Interviewer: The surface at issue is one face of a cupin domain-containing protein from Endozoicomonas, where strands and loops present small greasy patches, several prolines and a good many charged side chains. A nanobody, a small single-domain antibody, is modelled on top of it. Every structure and every binding effect discussed here is a computer prediction, not a measurement, so whether any of these designs really binds is unknown. Both chains are numbered sequentially from their first residue.
The target's sequence is: MSESTQSRVFSAGEAIAFWQPEPANGYVELRVSEHSAVASSRFETGIQVVAPGGFVREHQHNDQEELILVFEGEGVALLEGKEYPMCNGTTVYLVPHSRHKFTNTGEGPLKFFWVFMPKGLAEFFARIGRSKQPGDSAPDHFPRPASVKAVERETVFGD
The starting nanobody's sequence is: QVQLQESGGGLVQAGGSLRLSCAASAADFEIGLLGWYRQAPGKERAAAAAALRSTSFAAADSVKGRFTISRDNAKNTVYLQMNSLKPEDTAVYYCAADALGDDDELYWGQGTQVTVSS

Here is the predicted structure of the unmutated complex.
């Protein structure tokens, strides 16, 4: 009712966050999202930090567009069978059904901002991850929950 | 499945050199990214150098100018030439391969120990 009507600035580390399971590891921060202080009816935004040695599994979204801006680290995007470097300033635009995978190929974290239209990605991250508080140490890597395929189908992932 | 055959590790004095080799084979997949990751004691495994099919390389900042990666796509083999080695380069070095079209895994070799003595 009033939750999406206010402009907001998010500082680094200020947002609600979730540690992520294998294979990406690392964490996400949720910015504009129903899991956050500010929501939109049209889109969600957040940050993903992919740990060294980690990757975001190849997948696609049946109904969503996604924009990604890399702002730290080095990686490779596999997009519809072709590889592209990811580095500071790389922008990835994804239409529905586009299969994609992101691999961290750097020594440090791979960090990117994402916009997801229409929304639903934040729920996925919250359901498969573990709550992260500011200042927490990273947990040991943990597996995806046994229910991960169901969570994917109930949120935003296609076959 | 993807099979990775690593070789070339060992013990070397600081300032010395080693050359690592990794051959990848996959029955039903093209190999995309092919590279070297390393894991020092008490640290997470992180990339040292990687080669893309369409363009050669990236090397981590900590090894730039000292490590050179090269790739032979006909043999699906990547080589890591490590020069001017330092004790902080001591780690298990893993070959890693991305099988194009296989969306579940980055494949890993067994690892080869590199030990740099001072």
């Amino acid at each position: 009712m009033s939750e999406s009507t206010q402009s907001r600035v998010f500082s680094a580390g200020e947002a609600i966050a979730f540690w992520q399971p294998e294979p990406a590891n690392g964490y996400v921060e949720l910015r504009v999202s129903e899991h956050s202080a500010v929501a939109s009816s049209r889109f969600e935004t957040g940050i993903q930090v992919v740990a060294p040695g980690g990757f975001v599994r190849e997948h696609q979204h049946n109904d969503q567009e996604e924009l990604i801006l890399v702002f730290e680290g080095e990686g490779v995007a596999l997009l519809e069978g072709k590889e592209y470097p990811m580095c500071n300033g790389t922008t990835v635009y994804l239409v529905p059904h586009s299969r994609h995978k992101f691999t961290n190929t750097g020594e440090g974290p791979l960090k990117f901002f994402w916009v997801f239209m229409p929304k639903g990605l934040a729920e996925f991250f919250a359901r498969i991850g573990r709550s992260k508080q500011p200042g927490d140490s990273a947990p040991d890597h943990f597996p995806r929950p046994a229910s991960v395929k169901a969570v994917e189908r109930e949120t935003v992932f296609g076959d | 499945q993807v099979q990775l055959q690593e070789s070339g590790g060992g013990l070397v004095q600081a300032g010395g050199s080693l050359r690592l080799s990794c051959a990848a084979s996959a029955a039903d997949f093209e190999i995309g990214l092919l590279g070297w990751y390393r894991q020092a004691p008490g640290k997470e495994r992180a990339a040292a150098a990687a080669a893309l099919r369409s363009t050669s390389f990236a090397a981590a900042d900590s090894v730039k100018g000292r490590f050179t990666i090269s790739r032979d796509n006909a043999k699906n083999t990547v080589y890591l030439q490590m020069n001017s080695l330092k004790p902080e380069d001591t780690a298990v070095y893993y070959c890693a391969a991305d099988a194009l079209g296989d969306d579940d895994e980055l494949y890993w070799g067994q690892g080869t120990q590199v030990t740099v003595s001072s």
What does the nanobody cover?

Designer: Its three variable loops, CDR1 to CDR3, and part of its framework share the work. In CDR1, the binder's Leu33 sits against the target's Val76, and its backbone hydrogen-bonds to Glu83. Framework residues run along the target's Gly53 and its Asn104 to Glu107 stretch, with the binder's Arg38 in a salt bridge to Glu107. In CDR3, the binder's Leu100 meets the target's Leu78, Leu106 meets Phe55, and Asp98, Asp103 and Asp104 pair with the target's Lys101, Arg99 and Arg57. That starting design is the first current lead.

Interviewer: Take CDR2 first. What does p.Ala58Asn do?

Designer: It brings a predicted gain, and the variant becomes the current lead. Ala58 has no steady contact with the target. Asn58 hydrogen-bonds to the target's Thr105, including its backbone. The likely reason is that a polar amide can use a polar neighbor that alanine's small methyl group cannot.

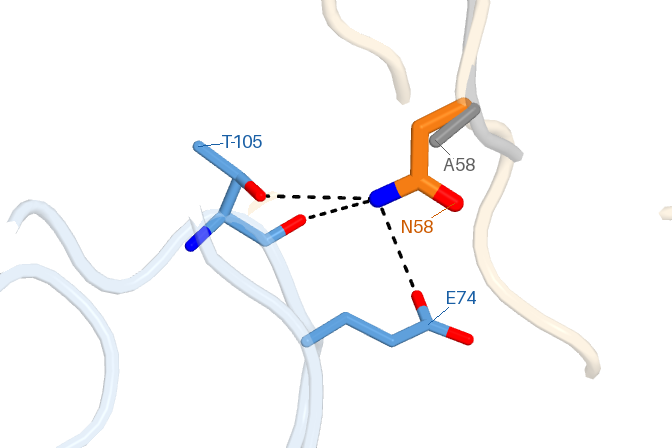
Close-up of p.Ala58Asn, old side chain in gray and new one in orange, with the target's Glu74 and Thr105 in blue. Only one of the repeated predictions is pictured each time, with dashes for its possible hydrogen bonds; some don't hold up in repeat predictions, and the text doesn't count them.

Interviewer: In CDR3, p.Asp102Arg reverses a charge. Does that matter?

Designer: The predicted effect is close to nil, so the current lead stays. Asp102 only grazes the target's Glu58, and Arg102 finds no lasting partner. Presumably a side chain with so little contact has little to lose or gain, even when its charge flips.

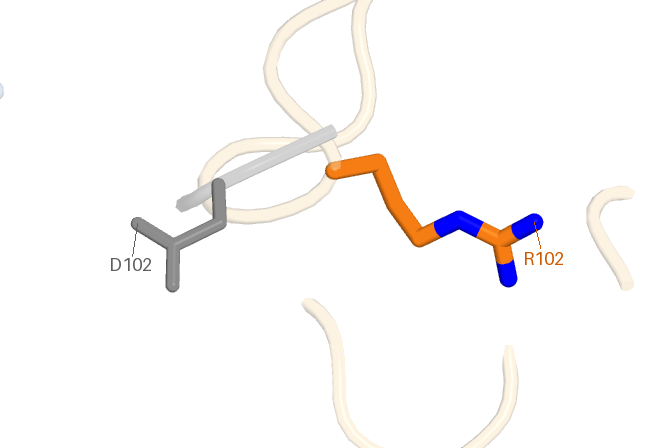
Close-up of p.Asp102Arg, with the old binder laid onto the new pose and no target residue close enough to be drawn.

Interviewer: Two positions earlier, p.Leu100Phe swaps one greasy side chain for a larger, aromatic one. What follows?

Designer: The modelled interaction gets weaker, and the mutation is not kept. Leu100 rests on the target's Leu78. In the variant the binder sits differently, and Phe100 lies instead against the target's Glu58, His59, Gln60, Arg99 and Asp159. That is more neighbors, but mostly polar or charged ones, which probably suit a greasy ring less well than Leu78 suits leucine.

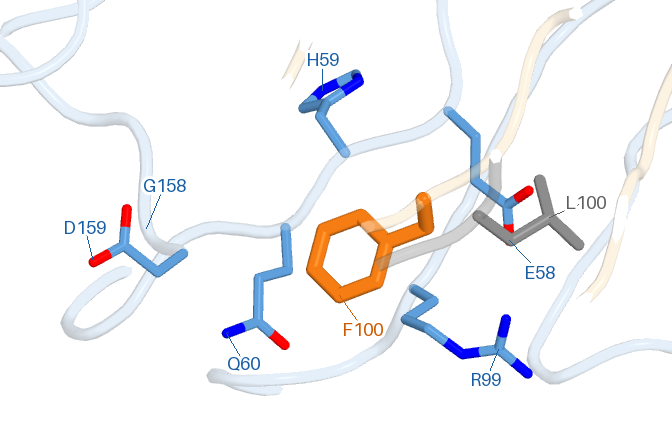
Close-up of p.Leu100Phe, with the old binder laid onto the new pose and the target's Glu58, His59, Gln60, Arg99, Gly158 and Asp159 in blue.

Interviewer: Next door is a glycine. How does p.Gly101His fare?

Designer: It is predicted to weaken binding, so the current lead is unchanged. Gly101 has only a marginal contact with the target's Glu58. For His101 the model gives no placement that can be trusted, so its contacts cannot be read. One possible reason is size: histidine needs room that glycine does not.

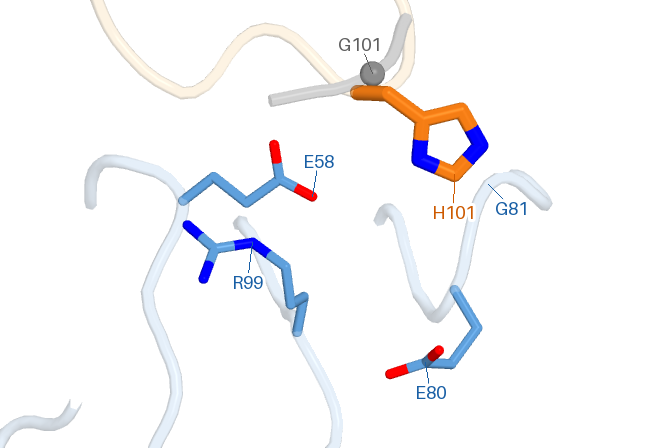
Close-up of p.Gly101His, with the target's Glu58, Glu80, Gly81 and Arg99 in blue.

Interviewer: And p.Leu106Ile, which keeps both the size and the greasy character?

Designer: Even so, a large predicted loss, and the variant is dropped. Leu106 sits against the target's Phe55, while the placement of Ile106 is too uncertain to interpret. Since size and polarity barely change, the difference may lie in shape, as isoleucine branches closer to the backbone. The contacts themselves don't settle it.

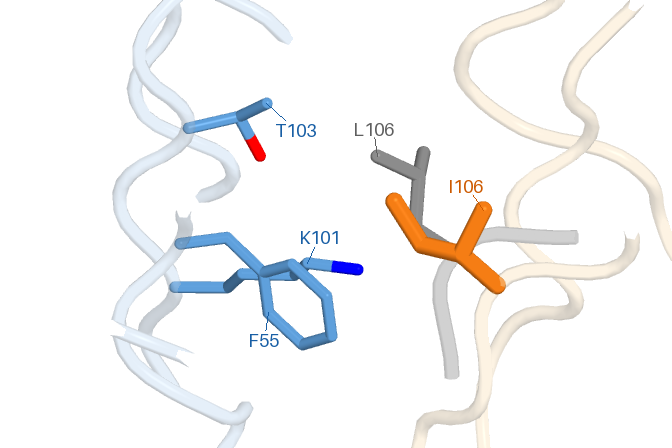
Close-up of p.Leu106Ile, with the target's Phe55, Lys101 and Thr103 in blue.

Interviewer: Back to CDR2, where the current lead carries Asn58. What about p.Asn58Tyr?

Designer: This mutation is expected to reduce affinity sharply, and Asn58 stays. Asn58 hydrogen-bonds to the target's Thr105, side chain and backbone alike. Tyrosine could also hydrogen-bond, but it is much bulkier, which may be the problem here. No reliable arrangement emerges for it.

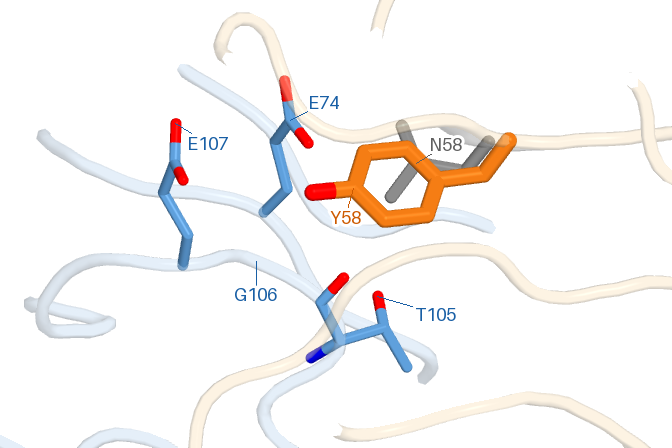
Close-up of p.Asn58Tyr, with the variant laid onto the earlier design's pose and the target's Glu74, Thr105, Gly106 and Glu107 in blue.

Interviewer: The next variant carries two mutations, p.Leu33Pro in CDR1 and p.Leu100Tyr in CDR3. What is the result?

Designer: Together they cause a large predicted loss, and neither is carried forward. In the current lead, Leu33 covers the target's Val76 and its backbone hydrogen-bonds to Glu83, while Leu100 covers Leu78. The model is unsure of both replacements. Proline has no backbone N–H to offer and tyrosine adds size and polarity, so either could be harmful, but this variant cannot say which one is.

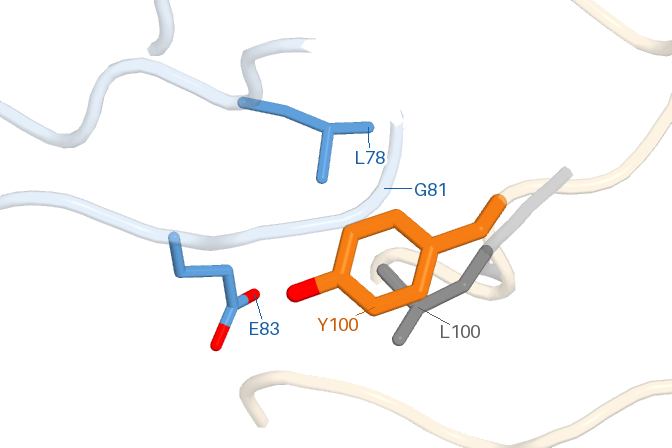
Close-up of p.Leu100Tyr from the double variant, laid onto the earlier design's pose, with the target's Leu78, Gly81 and Glu83 in blue.

Interviewer: Then consider position 33 alone, with p.Leu33Glu.

Designer: The predicted effect is strongly negative, and Leu33 remains. A greasy side chain beside the target's Val76 becomes a negatively charged one, with the target's Glu83 close by. Repulsion between like charges is a plausible cause, though the modelled position of Glu33 is not dependable.

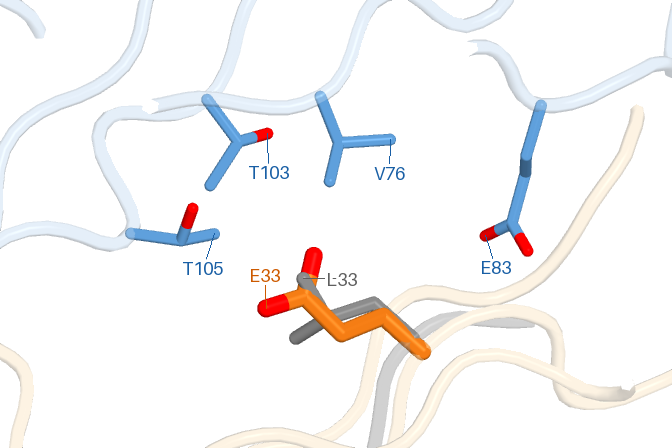
Close-up of p.Leu33Glu, with the variant laid onto the earlier design's pose and the target's Val76, Glu83, Thr103 and Thr105 in blue.

Interviewer: Does p.Leu33Ile, which stays greasy, behave differently?

Designer: No, the modelled interaction again gets far weaker, and the current lead holds. Leucine's contact with the target's Val76 and its backbone bond to Glu83 give way to a pose too doubtful to read. Greasiness alone is therefore not enough at this position; the shape of leucine probably matters too.

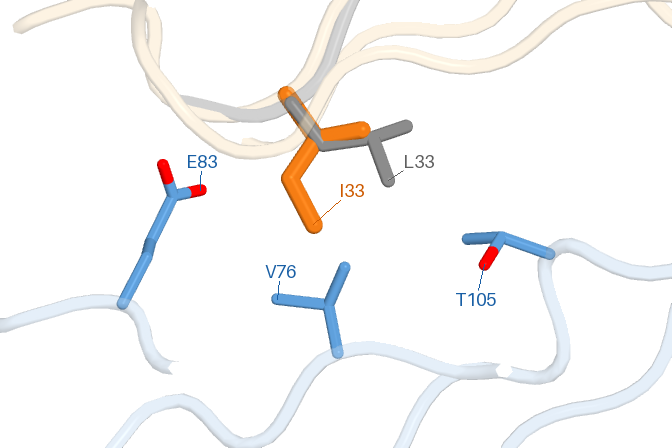
Close-up of p.Leu33Ile, with the variant laid onto the earlier design's pose and the target's Val76, Glu83 and Thr105 in blue.

Interviewer: In CDR3, p.Asp103Glu keeps the charge and lengthens the side chain. What happens?

Designer: It is predicted to strengthen binding, and this variant is the new current lead. Asp103 has only a slight contact with the target's Glu58 in the previous lead. Glu103 lies against Glu58, pairs its backbone with that residue's backbone, and forms a salt bridge with the target's Arg99. The extra length probably helps the acid reach the arginine. Elsewhere, the binder's Leu52 gains contact with the target's Pro85, and its Asp61 no longer sits near the like-charged Glu74.

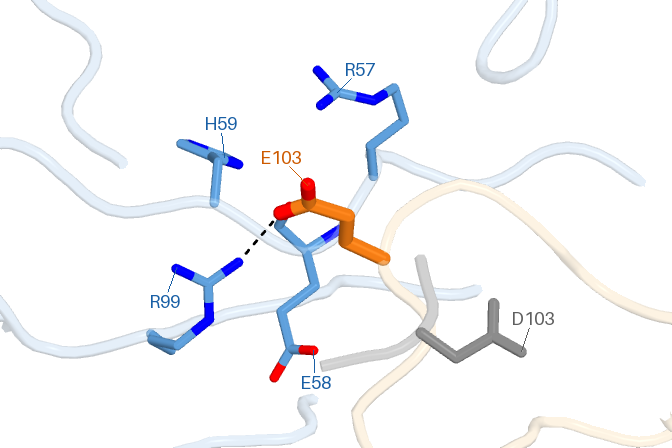
Close-up of p.Asp103Glu, with the target's Arg57, Glu58, His59 and Arg99 in blue.

Interviewer: Another pair: p.Leu33Asn in CDR1 with p.Asp104Arg in CDR3.

Designer: The pair brings a large predicted loss, so both are set aside. Leu33 has its contacts with the target's Val76 and Glu83, and Asp104 forms salt bridges with the target's Arg57 and Arg144. Arg104 would put a positive charge where those two arginines already are, a likely source of repulsion. Asn33 also gives up a greasy side chain, however, so the blame can't be divided, and neither new residue is placed with confidence.

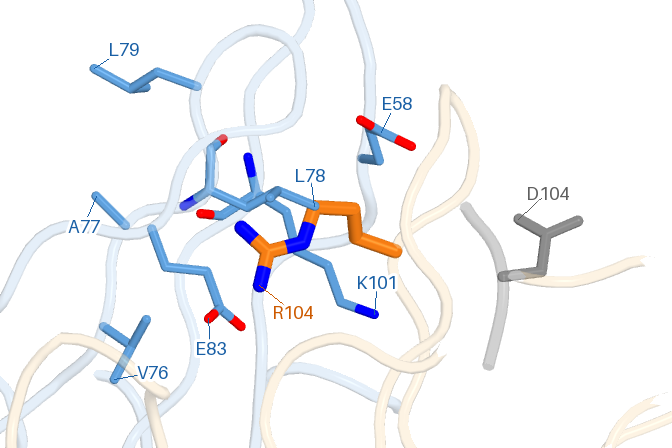
Close-up of p.Asp104Arg from the double variant, laid onto the earlier design's pose, with the target's Glu58, Val76, Ala77, Leu78, Leu79, Glu83 and Lys101 in blue.

Interviewer: What does p.Glu105Ser change, one residue along?

Designer: Almost nothing in predicted affinity, and the current lead stays as it is. Glu105 hydrogen-bonds to the target's Lys101 through its backbone, not its acidic side chain. Ser105 loses that bond and merely brushes Phe55 and Lys101. The side chain's charge seems to count for little here.

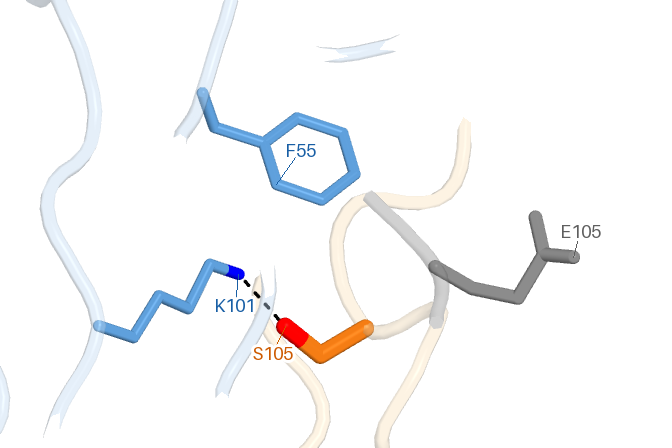
Close-up of p.Glu105Ser, with the target's Phe55 and Lys101 in blue.

Interviewer: At the start of CDR3, p.Asp98Asn removes a charge but hardly alters the size. Is that tolerated?

Designer: It is not: the variant shows a large predicted loss, and Asp98 is retained. Asp98 forms a salt bridge with the target's Lys101 and lies against it, despite having the like-charged Glu83 nearby. Asparagine is neutral and cannot keep that salt bridge, which probably explains much of the drop. The model cannot place Asn98 securely.

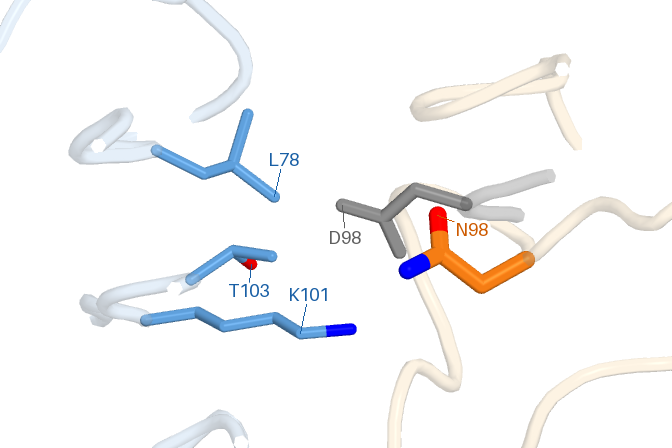
Close-up of p.Asp98Asn, with the target's Leu78, Lys101 and Thr103 in blue.

Interviewer: Now p.Leu34Met in CDR1, together with p.Ser56Trp in CDR2.

Designer: Together they give a predicted gain and become part of the current lead. Neither Leu34 nor Met34 has a steady contact with the target. Ser56 has none either, but Trp56 lies against the target's Pro85, and a large aromatic side chain commonly suits a proline. That makes tryptophan the likelier contributor, though no variant separates the two. Around them, the binder's Leu33 moves from Val76 to Thr103, and its Glu44 reaches Pro52.

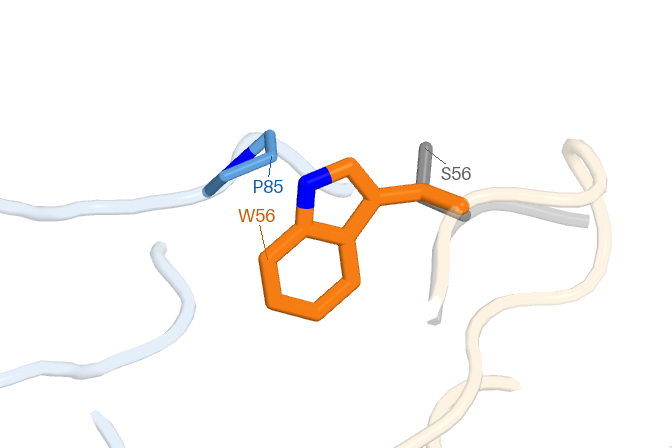
Close-up of p.Ser56Trp from the double variant, with the target's Pro85 in blue.

Interviewer: Beside Leu33 in CDR1 is another glycine. What does p.Gly32His do?

Designer: It is expected to reduce affinity greatly, so Gly32 stays. Glycine hardly meets the target's Glu83, whereas His32 lies against Leu78 and Lys101 and hydrogen-bonds to Glu83 and Lys101. Yet the binder shifts. Leu33 loses its backbone bond to Glu83 and its contact with Thr105, and Tyr37 loses its hydrogen bond to the backbone of Asn104. Histidine's bulk may force that shift, but the contacts gained and lost don't fully account for so large a drop.

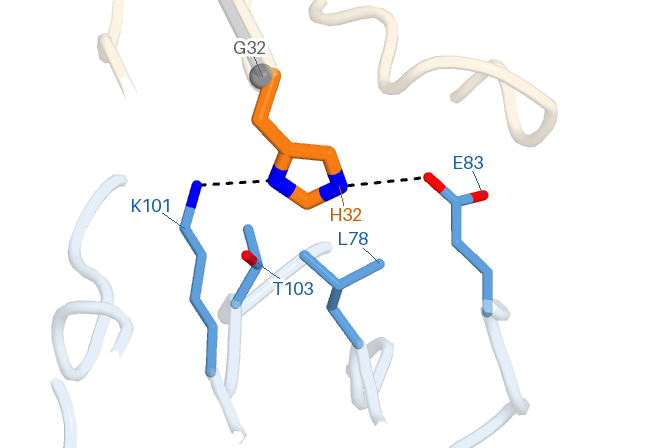
Close-up of p.Gly32His, with the old binder laid onto the new pose and the target's Leu78, Glu83, Lys101 and Thr103 in blue.

Interviewer: And p.Leu100Lys combined with p.Glu103Gln, both in CDR3?

Designer: A large predicted loss, with neither mutation kept. Leu100 rests on the target's Leu78, but Lys100 has no steady contact. Glu103 lies against Glu58 and bridges to Arg99; Gln103 keeps the first contact and, being neutral, loses the salt bridge. The binder's Asp104 gains a salt bridge with the target's Lys149, which evidently doesn't compensate. Both mutations remove something useful, and their shares can't be separated.

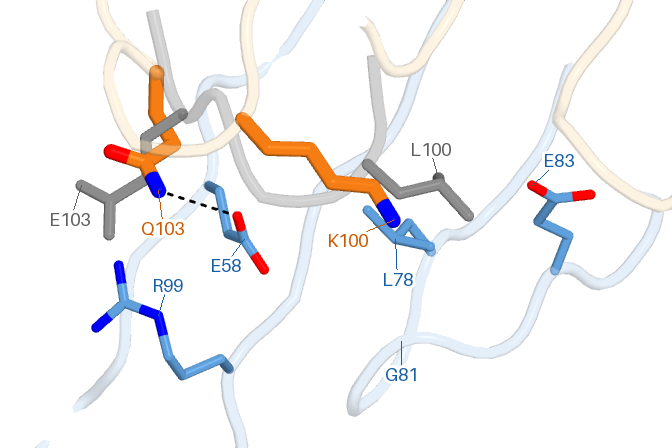
Close-up of p.Leu100Lys and p.Glu103Gln, with the target's Glu58, Leu78, Gly81, Glu83 and Arg99 in blue.

Interviewer: What if position 58 takes a negative charge, with p.Asn58Glu?

Designer: The modelled interaction gets much weaker, and Asn58 is kept. In the current lead Asn58 only skims the target's Glu74, without the earlier bonds to Thr105. Glu58 has no steady contact at all, and the binder's Glu44 loses Pro52. An added negative charge near the target's Glu74 is probably unwelcome.

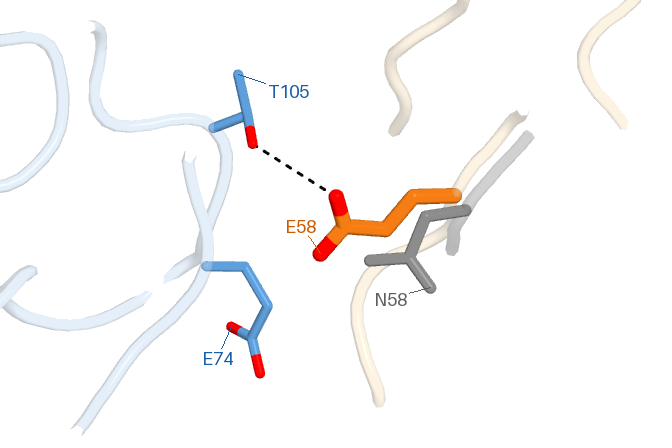
Close-up of p.Asn58Glu, with the target's Glu74 and Thr105 in blue.

Interviewer: Which design stands as the overall best?

Designer: The one combining p.Ala58Asn, p.Asp103Glu, p.Leu34Met and p.Ser56Trp. Its predicted gain over the starting nanobody is large.
Its sequence is: QVQLQESGGGLVQAGGSLRLSCAASAADFEIGLMGWYRQAPGKERAAAAAALRSTWFNAADSVKGRFTISRDNAKNTVYLQMNSLKPEDTAVYYCAADALGDEDELYWGQGTQVTVSS

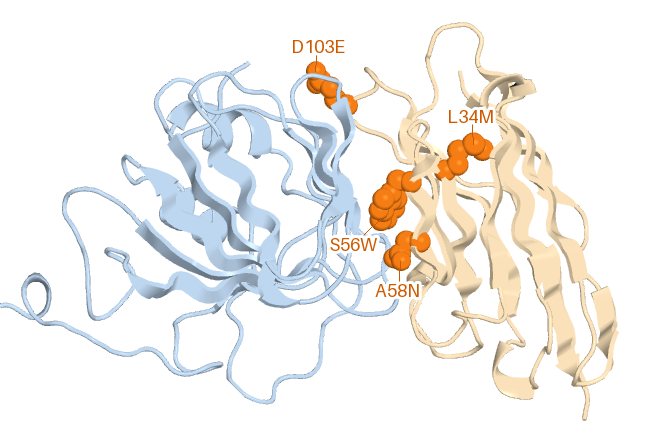
The whole final complex, with the target in pale blue, the nanobody in pale orange and the side chains that differ from the start as orange spheres.

Interviewer: So what does this target want from a binder?

Designer: The predictions favor leucine at binder positions 33 and 106, where even isoleucine costs a great deal. Leucine also looks best at 100, against the target's Leu78: phenylalanine alone is worse there, while tyrosine and lysine appear only in losing pairs. They favor acids facing the target's basic residues, with aspartate at 98 for Lys101 and glutamate at 103 for Arg99. The case against glutamine at 103 is less certain, because it comes with the lysine at 100.

At 58, a modest, neutral, polar asparagine is favored over alanine, bulky tyrosine or charged glutamate. At 56, tryptophan against Pro85 looks promising, but its benefit is not separated from that of methionine at 34. Positions 102 and 105 seem tolerant of the one change each receives.

The predictions advise against added bulk at glycines 32 and 101, and against a negative charge near the target's Glu74 or Glu83 unless, like Asp98, it has a basic partner. Arginine at 104, facing target arginines, is also suspect, though it is seen only alongside a change at 33. The framework contacts with Gly53 and the Thr105 to Glu107 stretch persist in the final model, so they seem worth preserving, although no mutation tests them directly.